A tryptophan on a strand, with a helix and a pair of arginines nearby, marked the binding site on ribose 1,5-bisphosphate phosphokinase PhnN from Burkholderiales. All structures and binding changes here were computed from modelled interfaces, and none was measured.

Target sequence: MTTHVPDSERLIVVVGPSGAGKDSVLQAWRTLLPPAEAPAQVRRVITRPADPHGENHEPIDEPTFARMCLSNELAFWWSAHGLHYGVRRASLAPLAQGRWVVMNGSRGHLPQLRRRAPKAHVVEVTAPPEVLAQRLAGRGREDPDAVAARLARETPASEASLVVSNTGDVTEAAQVLHRWWESLN

Starting minibinder: MSYAEELLSKLTEDQFEVFIDYYETGDDESFSLLFEAYAEDHGFEDSGIDIEEFIKALVEKAKEREK

This is the structural model for those sequences.
Amino acid sequence: MTTHVPDSERLIVVVGPSGAGKDSVLQAWRTLLPPAEAPAQVRRVITRPADPHGENHEPIDEPTFARMCLSNELAFWWSAHGLHYGVRRASLAPLAQGRWVVMNGSRGHLPQLRRRAPKAHVVEVTAPPEVLAQRLAGRGREDPDAVAARLARETPASEASLVVSNTGDVTEAAQVLHRWWESLN
Amino acid sequence: MSYAEELLSKLTEDQFEVFIDYYETGDDESFSLLFEAYAEDHGFEDSGIDIEEFIKALVEKAKEREK
């Protein structure tokens, strides 16, 4: 039987609360790297419509997602907030070619990550709870106090290799990530 | 054998891991979605299929593997 994800020591999984700016930090990090050295960015499969203002994901419906799981097409799978998320095995192929790969993940999938890719690095992007509540409430959907209470219940993953605080300067956060990555060689 | 036992016997190792993972995380919605697709693939589209019997058989098989 084929085991878990090979060469996972070059896999970086980025987690953190909504509104922390994970995608912006990753985008800024890519601008610090020559194209030949930039990690391959995973395009996740998600069961929601395409969103030009968010992550560039592969939109898919639920029945197709279930069949991908059953056909062993996904290296990772999880759900959150009524949506299903997947990472295609093919998206991780650059690992076998000696390249770094970076993906968005979530705390809910970390136990699966530890089983399937035990050498992967977990990077948590955070911000102070009041900053996160302000950013999320500024989108006009939620009561800031309710958002702050929800965020206060969330804690960083205990196995994070790096915690990056994004206080608004995305370039500074990206440089922290970059220096940490350079320390791995 | 029951429909649940037949469905369990047809699981590949990768499929078994997916079902167990969703079961252990308590993600009942994803588990049900996956079970419905799996049962349909094997011709068991009838709502009379006992998902709870399938779950019990799945868990028992998982316990046997831990030994």
């Amino acid at each position: 039987m084929t085991t878990h994800v090979p060469d996972s020591e070059r896999l970086i999984v980025v987690v953190g609360p909504s509104g922390a700016g994970k995608d912006s930090v990753l985008q800024a990090w890519r601008t610090l790297l020559p194209p030949a050295e930039a990690p391959a960015q995973v395009r996740r499969v998600i069961t929601r419509p395409a969103d030009p203002h968010g992550e560039n994901h592969e939109p898919i419906d639920e029945p197709t997602f279930a069949r991908m799981c059953l056909s062993n097409e996904l290296a990772f799978w999880w759900s959150a907030h009524g949506l299903h998320y997947g990472v295609r095995r093919a998206s991780l192929a650059p690992l076998a070619q000696g390249r770094w790969v970076v993906m968005n993940g979530s705390r809910g999938h970390l136990p699966q990550l530890r089983r399937r890719a035990p050498k992967a690095h977990v990077v948590e992007v955070t911000a102070p709870p009041e900053v996160l509540a302000q950013r999320l409430a500024g989108r006009g959907r939620e009561d800031p106090d309710a958002v702050a209470a929800r965020l206060a219940r969330e804690t960083p993953a205990s196995e994070a290799s790096l915690v990056v605080s994004n206080t608004g300067d995305v370039t500074e956060a990206a440089q922290v990530l970059h220096r940490w990555w350079e320390s791995l060689n | 054998m029951s429909y649940a036992e037949e469905l369990l016997s047809k699981l590949t190792e990768d499929q078994f891991e997916v079902f167990i993972d969703y079961y252990e995380t308590g993600d009942d919605e994803s588990f049900s979605l996956l079970f419905e697709a799996y049962a349909e693939d094997h011709g068991f589209e009838d709502s009379g299929i006992d998902i709870e019997e399938f779950i019990k058989a799945l868990v028992e098989k998982a316990k046997e593997r831990e030994k």

The 67-residue binder met the target through its second and third helices. Binder V18 and Y22 lay against the tryptophan, target W77, while binder L34 and Y38 covered target L70. Each design edited the template, meaning the best binder so far.

## Design 1

D21->E, L34->Q and D41->F together gave a large predicted loss. No reliable pose emerged. In the template, D21 bonded to target Q112 and R115, L34 covered target A66, C69 and L70, and D41 paired with target R67. Polar glutamine may have suited that nonpolar patch poorly, but no edit was isolated.

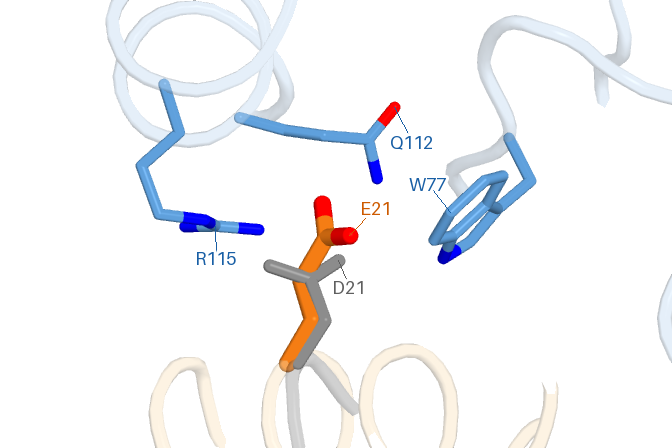
D21->E overlaid on the template pose near target W77, Q112 and R115, with the old side chain gray, the new one orange and target residues blue. Here and below, any dashes link polar atoms that lie close in one sampled model; some don't hold up in repeat predictions, and the text doesn't count them.

## Design 2

With E13->W and L33->N, predicted affinity was lower, and the binder's placement became uncertain. E13 had no stable contact, whereas L33 in helix 3 had rested against target E62, A66 and H84. A shorter, polar asparagine may have covered them less well.

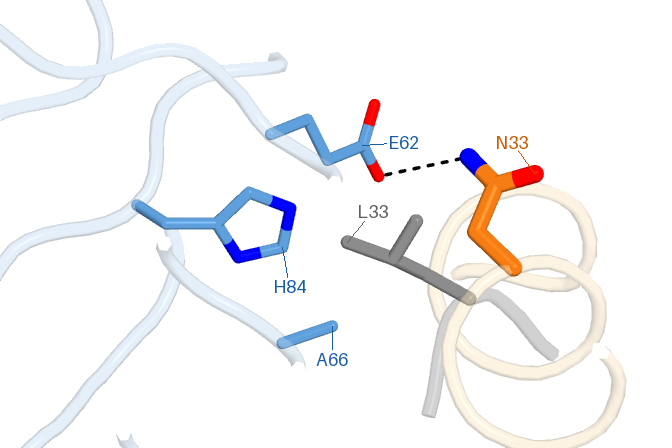
L33->N near target E62, A66 and H84.

## Design 3

D14->S with E60->K outperformed the template in silico by a wide margin and replaced it. S14 in helix 2 still touched target N72, without aspartate's hydrogen bond. Binder E17 gained contacts with target T3 and R116, and binder D21 with target W77. Position 60 stayed off the interface, so the smaller serine may have let helix 2 settle, though both edits also reduced negative charge.

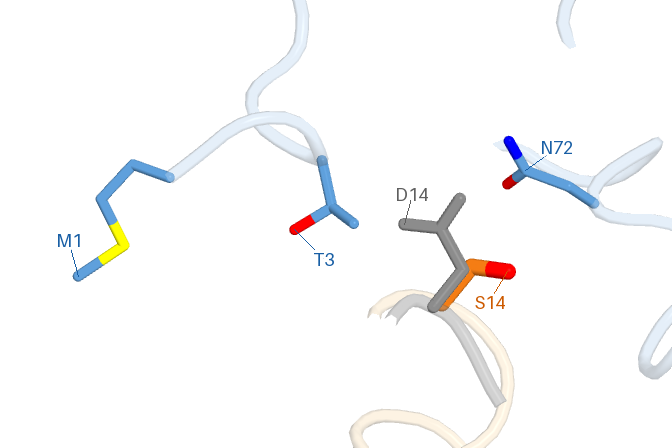
D14->S near target M1, T3 and N72.

## Design 4

Y38->F scored far below the template. Both rings touched target L70. Elsewhere, binder E17 lost target W77, while binder D21 gained a salt bridge to target R116. The deleted hydroxyl had shown no hydrogen bond to the target, so the contacts left the size of the loss unexplained.

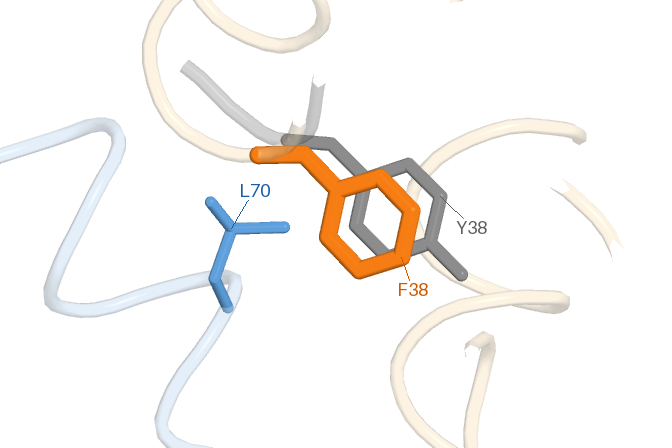
Y38->F beside target L70.

## Design 5

Predicted affinity was much lower with E13->A and Y38->M, and the model found no dependable binding position. E13 had no lasting target partner, so losing the tyrosine against target L70 was the likelier cause.

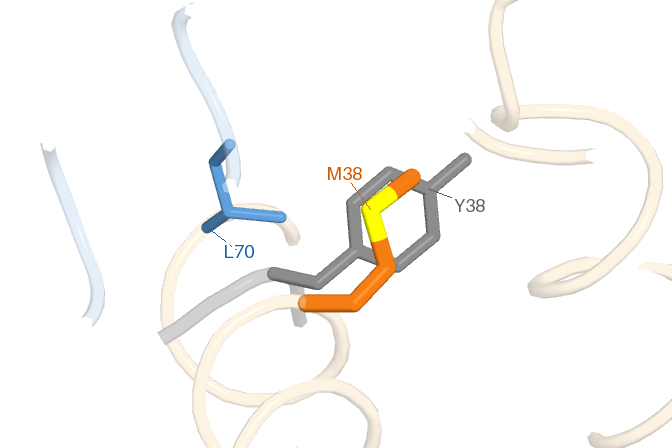
Y38->M beside target L70.

## Design 6

Q15->W badly underperformed in silico, leaving the pose unresolved. Q15 in helix 2 had lain against target L70 and hydrogen-bonded to its backbone. A bulky indole probably could not reproduce that fit.

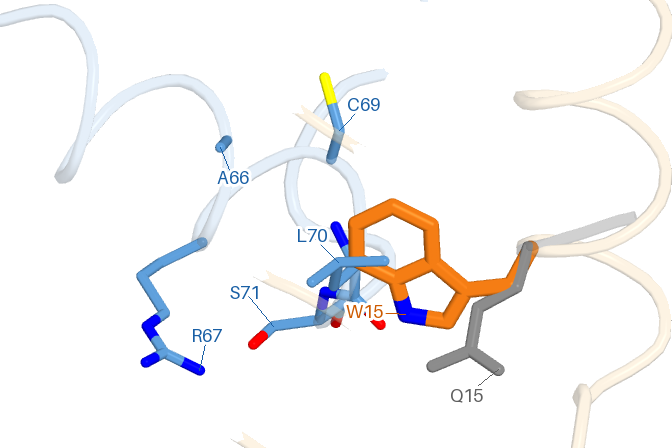
Q15->W overlaid on the template pose near target C69, L70 and S71.

## Design 7

L34->V brought a predicted gain and became the template. Leucine had touched target A66 and L70, and valine reached target C69 as well. Binder E17 no longer leaned on target R116, and binder D21 lost its hydrogen bond to target Q112. A shorter but still nonpolar side chain may have seated helix 3 more snugly.

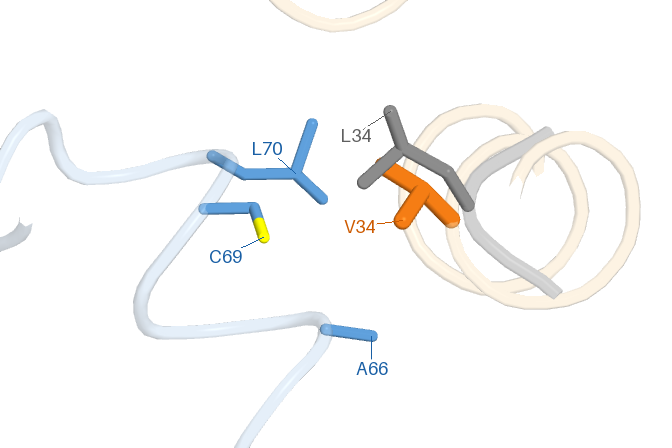
L34->V against target A66, C69 and L70.

## Design 8

F19->L and D21->W scored well below the template. F19 had grazed target L70, which leucine did not reliably reach. W21 touched target W77, P111 and Q112 but gave up the salt bridge to target R115, and binder V34 lost target A66. The added ring apparently did not repay those losses.

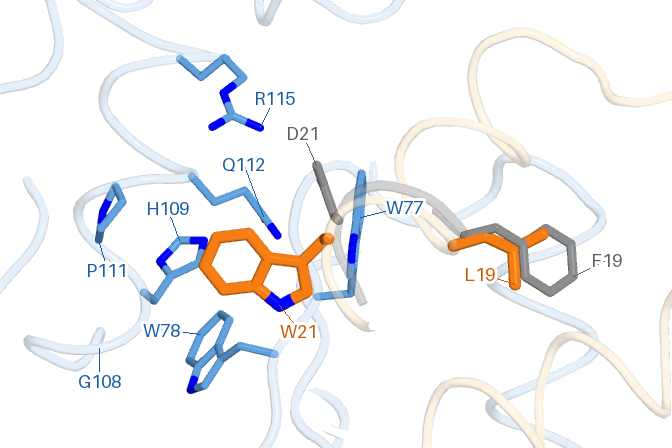
D21->W and F19->L, with target W77, P111, Q112 and R115.

## Design 9

Y22->L, A37->E and D41->Q produced a predicted loss. L22 only brushed target W77, where the tyrosine ring had made fuller contact. E37 lay against target A66, R67 and L70 and formed a salt bridge to R67, while binder positions 40 and 41 lost theirs. Weaker cover of the tryptophan was one plausible cost.

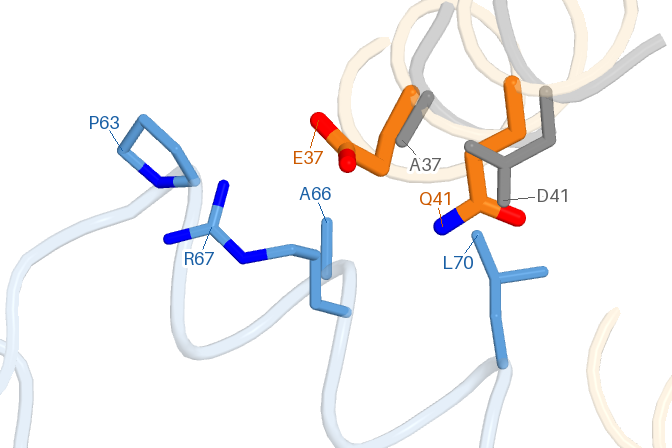
A37->E and D41->Q near target A66, R67 and L70.

## Design 10

Q15->V underperformed the template in silico. Valine kept contact with target L70, but its side chain could not hydrogen-bond to the backbone. Together with the tryptophan result, this suggested that glutamine's slender shape and amide both suited the spot.

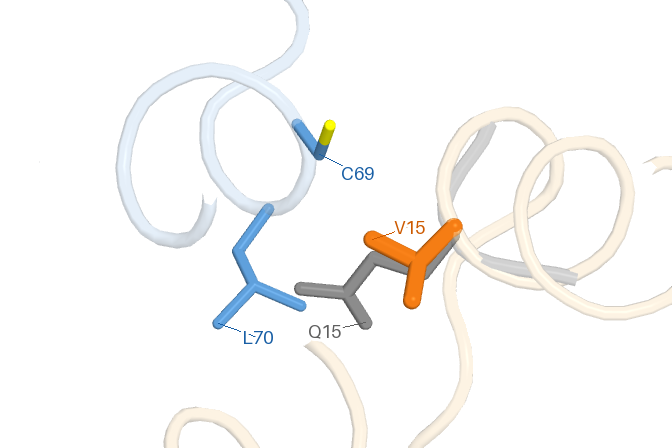
Q15->V beside target C69 and L70.

## Design 11

S30->A, D41->E and G48->E scored above the template and were carried forward. A30 lost serine's hydrogen bonds to target S79 and H84. E41 only skimmed target L70, the salt bridges from binder positions 40 and 41 to target R67 disappeared, and loop position 48 stayed off the interface. The contacts did not explain the gain, although alanine generally stabilizes helices better than serine.

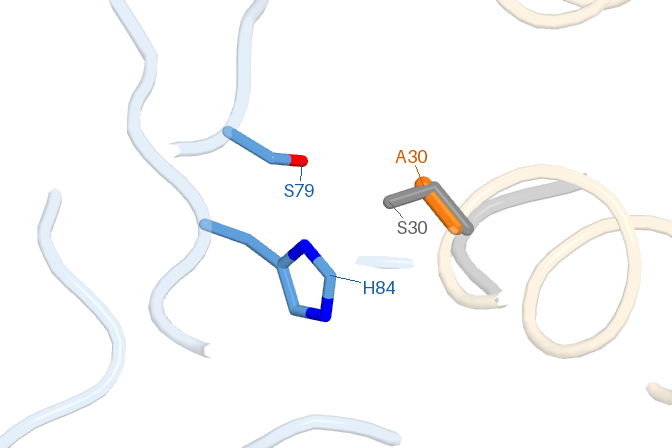
S30->A near target S79 and H84.

## Design 12

A large predicted loss followed V18->A, E24->K and L33->M, with no trustworthy pose. V18 had touched target C69 and W77, E24 had paired with target R115, and L33 had met target E62. Lysine could have repelled the arginine, and alanine could have left a gap.

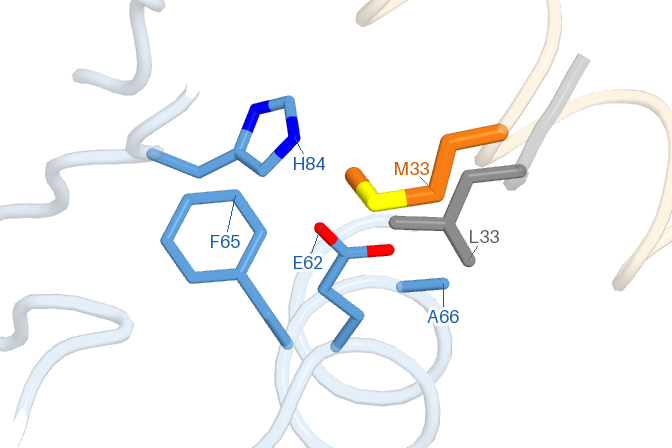
L33->M near target E62, F65, A66 and H84.

## Design 13

D27->E and Y38->D scored far below the template, and the complex was not reliably placed. Loop residue D27 had hydrogen-bonded to target S79. Replacing the Y38 ring with a short acid probably suited nonpolar target L70 poorly, though either edit could have contributed.

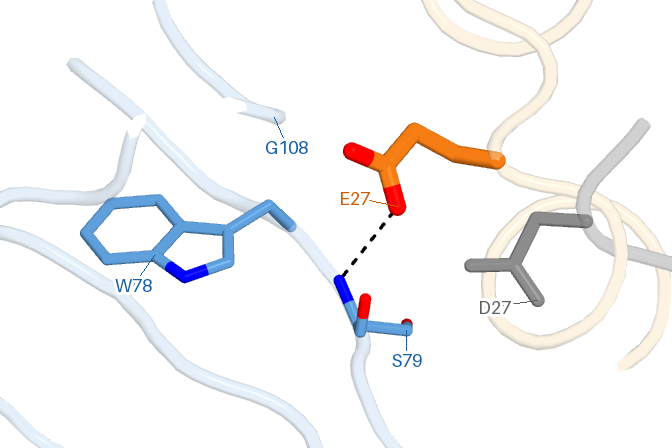
D27->E near target W78, S79 and G108.

## Design 14

With V18->Y and A37->I, predicted affinity was sharply lower. Y18 kept target C69 and W77 and added a hydrogen bond to the backbone of target L74. I37 pressed against target P63, A66 and L70, where alanine had made little contact. Binder V34 lost target C69, hinting that the extra bulk displaced helix 3.

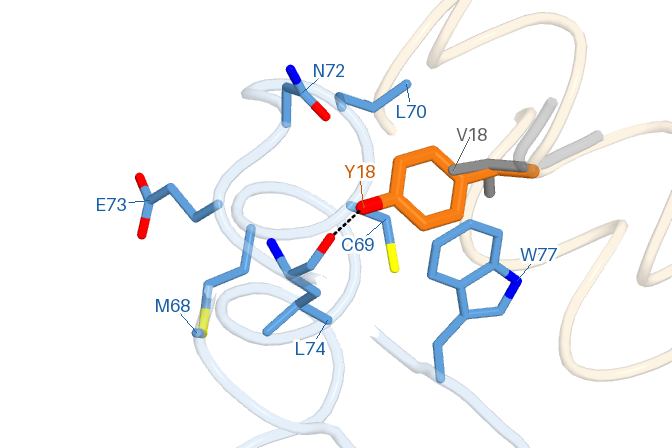
V18->Y among target C69, L74 and W77.

## Design 15

S14->D and Y22->Q strongly underperformed in silico. The restored aspartate touched target T2 instead of N72, and Q22 kept target W77 while bonding to target Q112. Other hydrogen bonds formed with target R115 and S79, but binder Q15 lost target L70 and binder V18 lost target C69. Helix 2 seemed to have shifted away from the nonpolar patch.

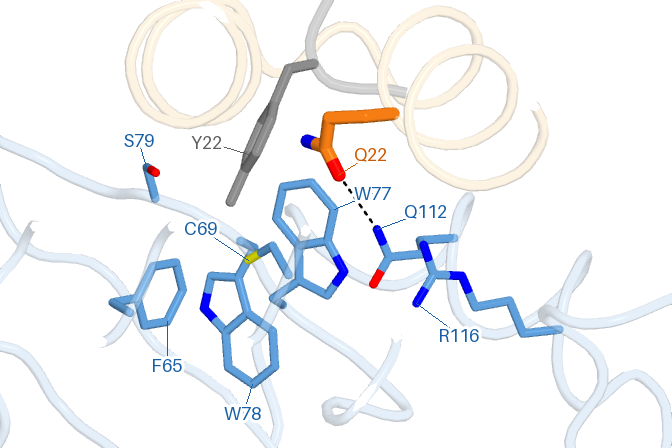
Y22->Q near target W77, S79 and Q112.

## Design 16

E17->Y, F19->L and E24->D gave a steep predicted loss and no clear pose. In the template, E17 engaged target T3 and W77, F19 touched target L70, and E24 paired with target R115. The shorter leucine and aspartate may have fallen short of their partners.

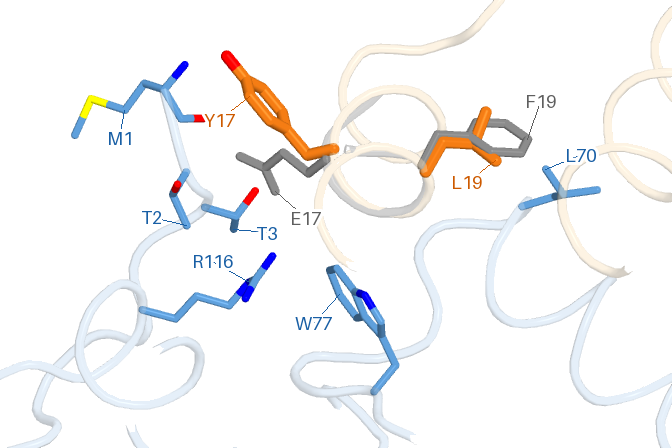
E17->Y and F19->L overlaid on the template pose near target T3, L70 and W77.

## Design 17

Predicted affinity was lower with D21->Y and D27->S. Y21 lay against target W77 and W78, but the salt bridges to target R115 and R116 were gone, as was binder E24's link to R115. S27 lost target S79, which binder Y22 picked up. Again, a ring seemed a poor trade for an acid beside arginines.

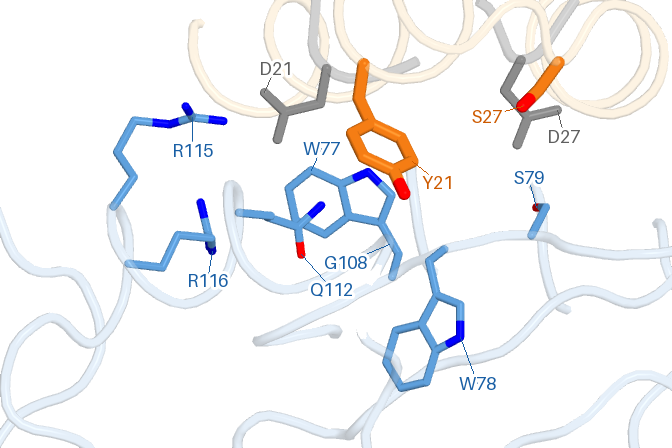
D21->Y and D27->S near target W77, W78, S79, R115 and R116.

## Design 18

E17->S, D21->I and V34->A scored far below the template, without a credible pose. The edits removed acids facing target T3, R115 and R116, and trimmed the side chain covering target A66, C69 and L70. Their separate costs were unknown.

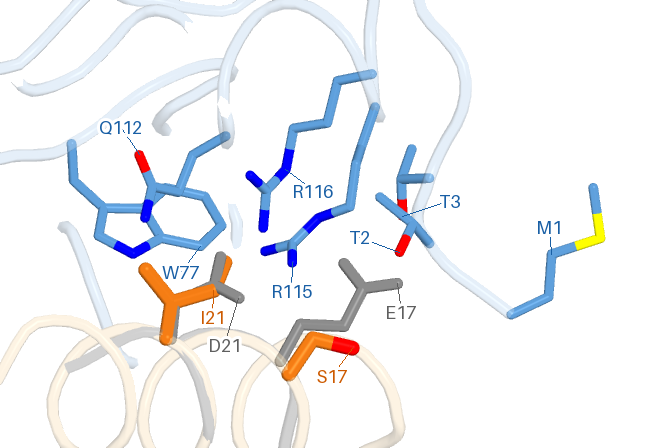
D21->I and E17->S overlaid on the template pose near target T3, W77, R115 and R116.

## What the predictions favored

Design 11 was the best overall, with a confidently modelled interface and much higher predicted affinity than the start. It carried D14->S, S30->A, L34->V, D41->E, G48->E and E60->K.

Final sequence: MSYAEELLSKLTESQFEVFIDYYETGDDEAFSLVFEAYAEEHGFEDSEIDIEEFIKALVKKAKEREK

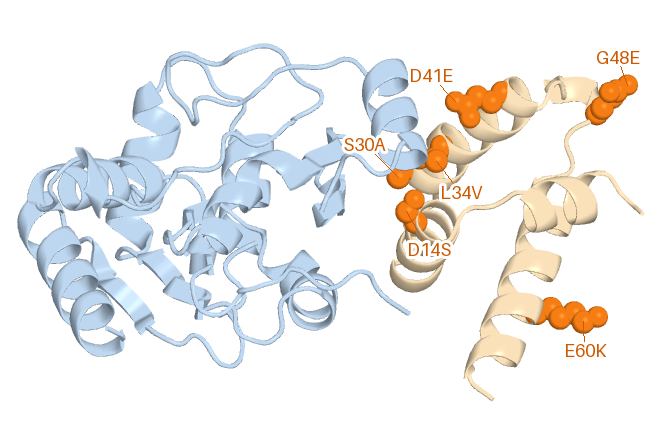
The final complex, with the target pale blue, the binder pale orange and side chains differing from the start as orange spheres.

The predictions favored a close fit over target A66, C69, L70 and W77. Single edits gave the firmest evidence: compact, nonpolar valine at binder position 34, glutamine at 15 to reach the target backbone, and tyrosine at 38, where even phenylalanine fell short.

Combined edits suggested keeping binder V18 and Y22 against target W77, F19 against target L70, and a small serine at 14. They also favored acids at binder positions 17, 21 and 24, facing target T3, R115 and R116, and D27 beside target S79. Binder S30's hydrogen bonds and the salt bridges to target R67 appeared dispensable.

The changes to avoid, by these predictions, were extra bulk at binder positions 15, 18 and 37, polar replacements for L33 or V34, and trading the charge at 21 for a hydrophobic side chain.